# Fitting a nanobody to a ChrR-like cupin domain

How do you cover exposed hydrophobic side chains on a set of β-strands while also suiting the charges around them? That is the problem at this site on a ChrR-like cupin domain-containing protein, where a greasy patch is bordered by a lysine and an acidic loop.

Target: MVGVARRPLDRVGEEVARATSIVRYAPGSHFSPHVHTGGEEFVVLEGVFQDEHGDYPVGSYVRNPPQSSHTPGSEAGCVILVKLWQFQPEDRTPVRLNINELASAANPDETGVSVIPLFKDTHEQVSVIKMRPHTNMQFHPEGGAELFVLQGSLQEQQDSLVKYSWLRAPIDYSLCLKTDELGAEIWLKTGHLTDVNQQIKRVMEVS

Starting nanobody: QVQLVESGGGLVQPGRSLRLSCAASGYIADDNALAWYRQAPGKQRELVASITYIGLMWYADSVKGRFTISRDNGKNTVYLQMNSLKPEDTAVYYCNVRGTDYWGQGTQVTVSS

Predicted structure:
Amino acid sequence: MVGVARRPLDRVGEEVARATSIVRYAPGSHFSPHVHTGGEEFVVLEGVFQDEHGDYPVGSYVRNPPQSSHTPGSEAGCVILVKLWQFQPEDRTPVRLNINELASAANPDETGVSVIPLFKDTHEQVSVIKMRPHTNMQFHPEGGAELFVLQGSLQEQQDSLVKYSWLRAPIDYSLCLKTDELGAEIWLKTGHLTDVNQQIKRVMEVS
Amino acid sequence: QVQLVESGGGLVQPGRSLRLSCAASGYIADDNALAWYRQAPGKQRELVASITYIGLMWYADSVKGRFTISRDNGKNTVYLQMNSLKPEDTAVYYCNVRGTDYWGQGTQVTVSS
């Protein structure tokens, strides 16, 4: 697509794919109407994403469920983290919110962490985690996890994760998350990796 | 509006284990963490372990590696598995919804020969 640059993080398929990517849209981008057959989930990292439903500035979290459609564009240009073909086929729940407008009820005092819920159903949970400097947390996601560093940095055991780093933890993997002087803001999805094979099967059936 | 009931305390010898449970009745907001505190005689109440509804866990240094917090969101219950108990662990253990004034009545844990 002219005016689109893509950095794949995870992809199975070709034209139709189960995918997780960072996508940059050039300023002045406009595209044809698109149907989200397998669903689309994204967070705006930079700039402003646009469709006929409005503007989505930095911090926007959007779920476009299967069978939904829109006409995307970006006058200012934008960068998004996007996940394709990772919805339950019967999901019809759109979500439009901005992370920067949400507050967590959890107090990050002694533990240094707060949780901002974005979406939850019986299959998955999506949250933003804010970790203060010098915070240590353990995490055992039974259904696996994906995390993406929105701001700051953190260490997972011996691995350093900087802004825009992505980590996928398999089912039942134990994570040890630590922050340094910067703290971190992390987009976190859990539980969904139990469905990967079914999602890949659906992609292959329509390819 | 939320009632918290702790159970599972008792008298045990050093090196043994206990499992505490805390059952909650009423609504707990999804973004609230559940925690175990303890208070020994003559001491201030201290945070022992905390778990968010999504499963992020925190432990005090004095219990790290010996205690494990867990929660069952379907049953509105939080647990504290306490292994390798020491006399220093003797205290009343309280369950709390972090950021609120919802506390349980406490359960006594005594570790003695």

Numbering runs sequentially along each chain and follows no antibody scheme. All structures and effects here come from computation, with none measured in an experiment. Each step edits the best design so far, called the parent sequence.

## CDR2 and CDR1 at the strand face

We begin with I54->V in CDR2, where the isoleucine rests against the target's V115 and I129. Computed binding goes up, and the edit joins the parent sequence. Valine keeps V115 and trades I129 for Q125, while the binder's L56 gains contact with the target's M137. The smaller side chain may let the loop settle more comfortably.

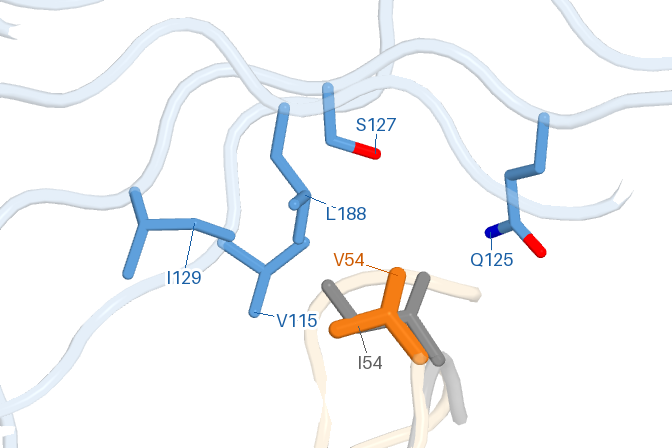
I54->V near target V115, Q125 and I129, with the old side chain gray, the new one orange and target residues blue. Each close-up shows one of several predicted models, with close polar atoms joined by dashes; the text counts only contacts that most of the models share.

N32->K changes a CDR1 asparagine that has no steady contact with the target. The predicted effect is positive, so K32 is carried forward alongside V54. Lysine makes no steady contact either, which leaves the gain unexplained by the interface.

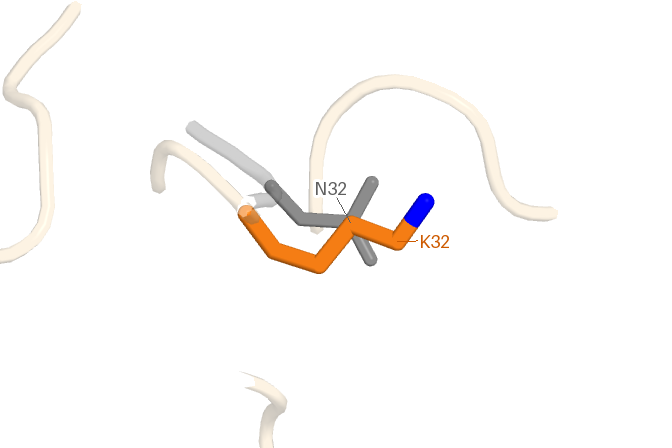
N32->K, with no target residue close enough to be drawn.

## CDR2 across the hydrophobic patch

The binder's W58 lies against target T111 and M137. With W58->F, the design is predicted to bind much worse, and tryptophan stays. Phenylalanine reaches the same residues, so the loss probably lies in how fully the smaller ring covers them.

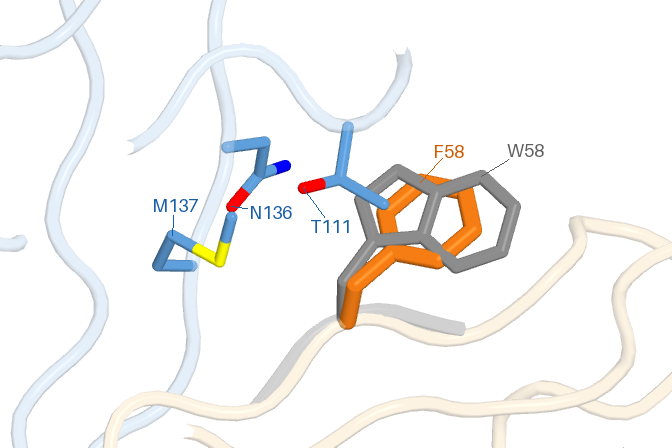
W58->F beside target T111, N136 and M137.

Next, V54->Q replaces the valine that sits on target V115. Computed binding goes down, and the edit is dropped. Glutamine still touches V115, and it also meets the target's S127 and hydrogen-bonds to it. That bond apparently does not repay the cost of putting a flexible, polar side chain in largely nonpolar surroundings.

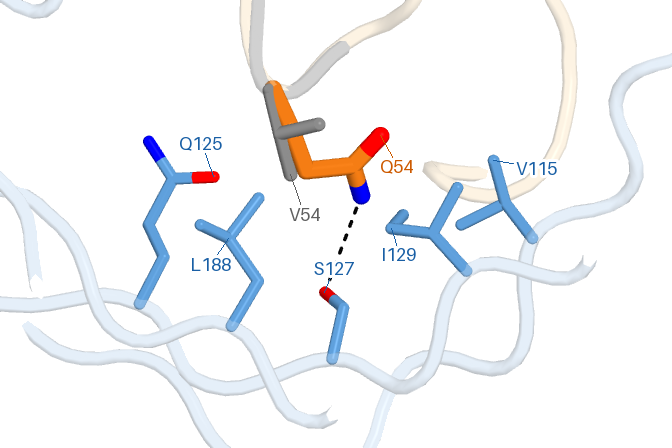
V54->Q among target V115, Q125, S127 and I129.

## The polar and charged borders

Y53->F removes the hydroxyl from a CDR2 tyrosine that hydrogen-bonds to target K120 and leans on K120 and Q125. The edit is predicted to be neutral, and the parent sequence is unchanged. Phenylalanine only grazes those residues, and the binder's D30 loses its packing against K120. These exposed contacts may be worth little, since water competes for them.

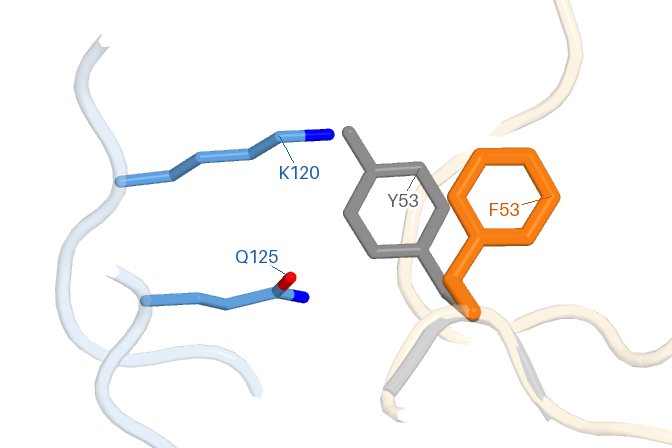
Y53->F next to target K120 and Q125.

In CDR3, R98->D reverses the charge of an arginine that lies along target D109 and E110 and forms a salt bridge with D109. The predicted effect is negative, so arginine remains. Aspartate still contacts D109, which likely turns an attraction into a repulsion.

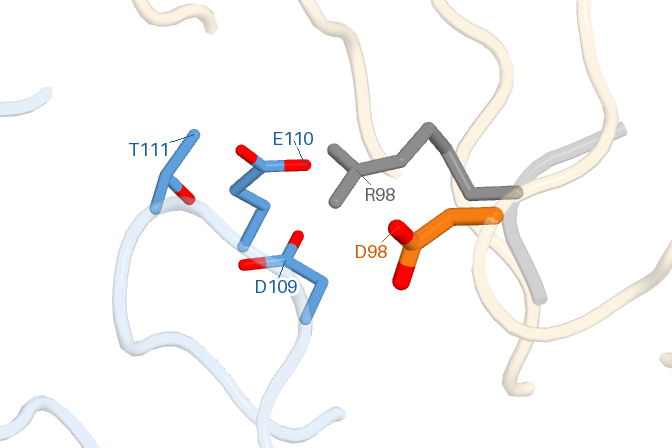
R98->D facing target D109, E110 and T111.

## CDR2 over V115 and M137

V54->E puts an acid in place of the valine touching target V115. Computed binding drops sharply, and valine is retained. The complex cannot be placed reliably, so there are no new contacts to read. A carboxylate would be harder to strip of water than glutamine's amide, which could explain the heavier penalty.

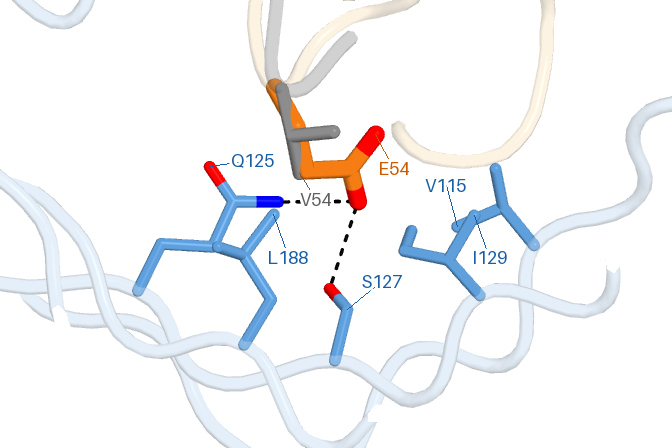
V54->E near target V115, Q125, S127 and I129.

The step W58->S removes the ring that covers target T111 and M137. It is predicted to be strongly deleterious and is discarded. Again, no trustworthy binding arrangement emerges. Taken with the phenylalanine result, this suggests that the site needs the broad surface of an indole.

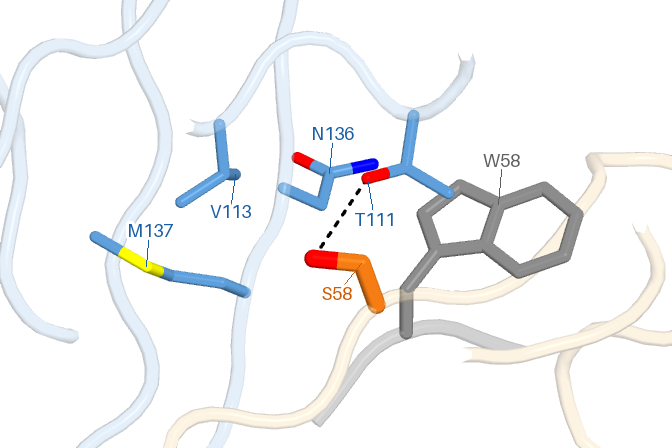
W58->S with target T111, V113, N136 and M137.

## CDR1 at P117 and CDR2 at F139

D31->S shortens a CDR1 aspartate that rests on target P117. The design is predicted to bind far worse, so D31 stays. Serine merely brushes V115 and P117. Lost reach is a plausible cause, and the missing charge may contribute, although D31 shows no salt bridge.

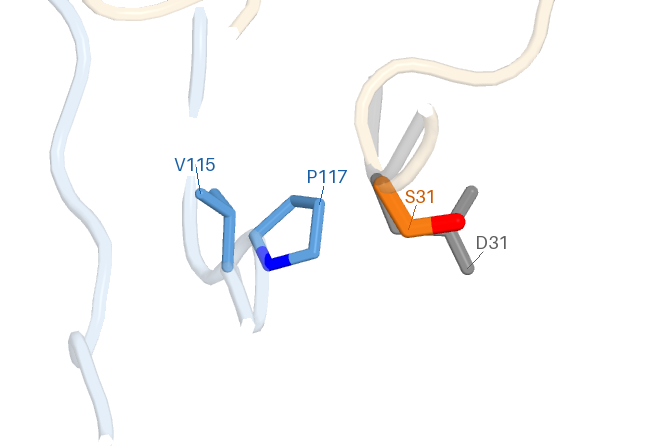
D31->S beside target V115 and P117.

The binder's L56 nestles among target I129, M137 and F139. After L56->S, computed binding goes down steeply, and the edit is rejected. Serine holds only M137. The binder's W58 also loses M137, and its Y59 loses target Q138. Leucine thus seems both to fill a hydrophobic hollow and to keep its neighbors seated.

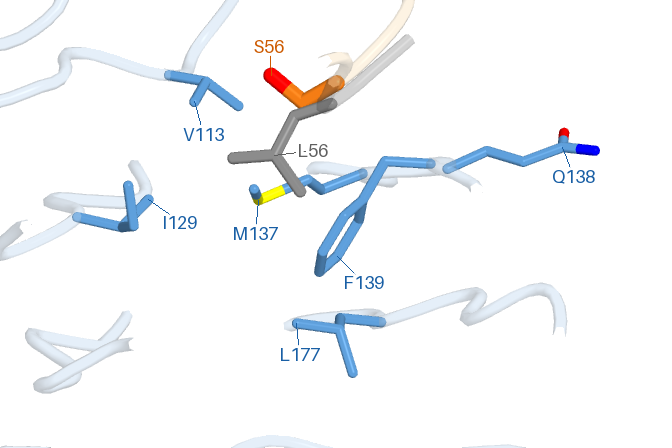
L56->S among target I129, M137, Q138 and F139.

## CDR3 at the acidic loop

R98->Y offers an aromatic ring in place of the arginine that pairs with target D109 and touches E110. The predicted effect is strongly negative, and the parent sequence stands. Tyrosine makes only glancing contact with target P108 and D109, and the nanobody shifts its position. Both replacements lose the salt bridge, but the rigid ring may also fit badly, which would explain why it fares worse than aspartate.

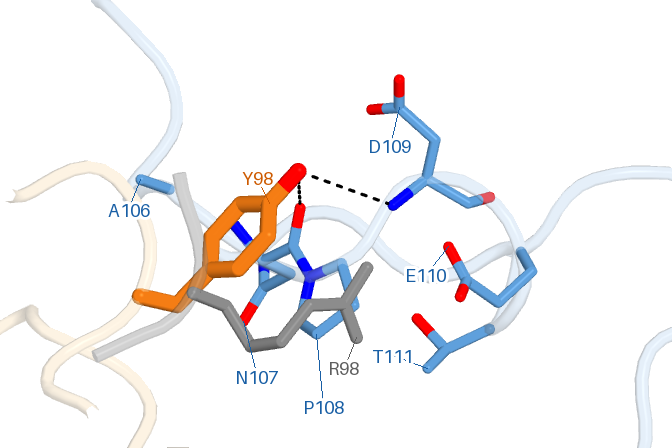
R98->Y by target P108, D109 and E110.

## Shape and polarity in CDR2 and CDR1

G55->M adds a side chain where the binder's glycine skims target Q138 and F139. Computed binding is essentially unchanged, and glycine is kept. Methionine lightly touches those residues and H140, while the binder's V54 loses contact with target V115. There appears to be room here, but little to gain from this way of filling it.

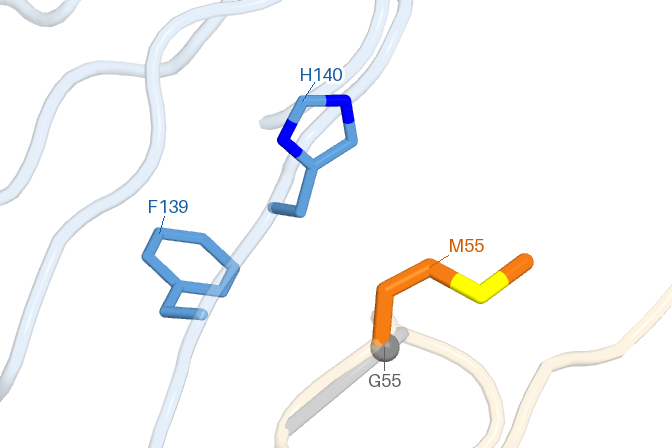
G55->M near target F139 and H140.

T52->V swaps a hydroxyl for a methyl on a CDR2 residue in contact with target V115. This edit is predicted to be highly deleterious and is not adopted. Valine has nearly the same shape and still meets V115, so the contacts do not explain the loss. One possibility is that the hydroxyl supports the loop's own conformation.

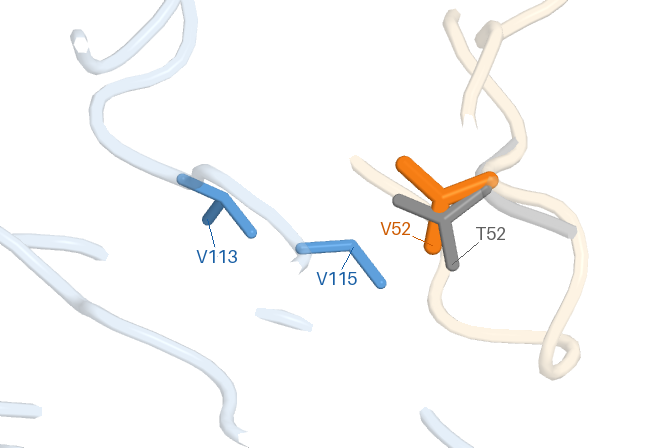
T52->V beside target V113 and V115.

L56->M tries an unbranched side chain where leucine meets target I129, M137 and F139. The design is predicted to bind worse, so leucine remains. Methionine keeps all these partners, consistent with a milder penalty than serine's, but its flexible chain probably fills the space less snugly.

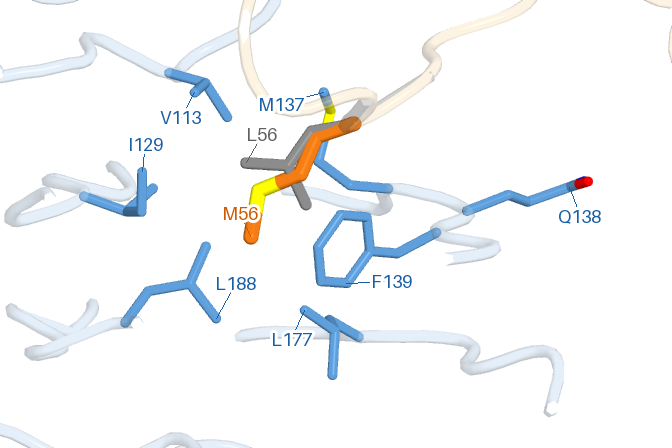
L56->M among target I129, M137, F139 and L177.

D31->N neutralizes the aspartate lying against target P117. Computed binding goes down, and the edit is set aside. Asparagine preserves the P117 contact and costs less than serine did. That pattern suggests both size and charge matter, though the contacts do not reveal what the charge does.

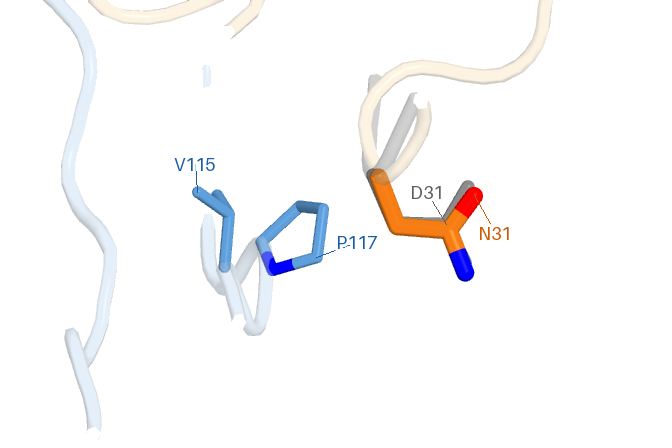
D31->N next to target V115 and P117.

## What this target wants

The best design carries N32->K + I54->V. It is predicted to bind far better than the starting nanobody, and its modelled interface is moderately confident.

Final nanobody: QVQLVESGGGLVQPGRSLRLSCAASGYIADDKALAWYRQAPGKQRELVASITYVGLMWYADSVKGRFTISRDNGKNTVYLQMNSLKPEDTAVYYCNVRGTDYWGQGTQVTVSS

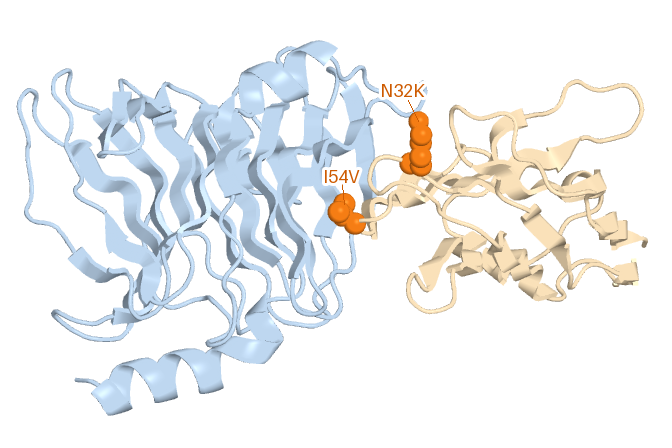
The final complex, with the target pale blue, the binder pale orange and the side chains that differ from the start as orange spheres.

The predictions favor a closely fitted CDR2: threonine at 52 and a small nonpolar valine at 54 against target V115, leucine at 56 among I129, M137 and F139, and tryptophan at 58 over T111 and M137. The binder's M57 adds a backbone hydrogen bond to target Q138, and its Y59 touches the same residue, though neither position was varied.

At the borders, they favor arginine at 98 facing the target's acidic loop, aspartate at 31 against target P117, and lysine over asparagine at 32. The binder's D30, also untested, forms a salt bridge with target K120. Positions 53 and 55 each tolerate the one replacement tried.

The changes predicted to hurt are polar or acidic side chains at 54, smaller ones at 56 or 58, and removal of the charge at 31 or 98. Even conservative swaps deserve caution, since T52->V, L56->M and W58->F all keep their contact partners yet lower computed binding.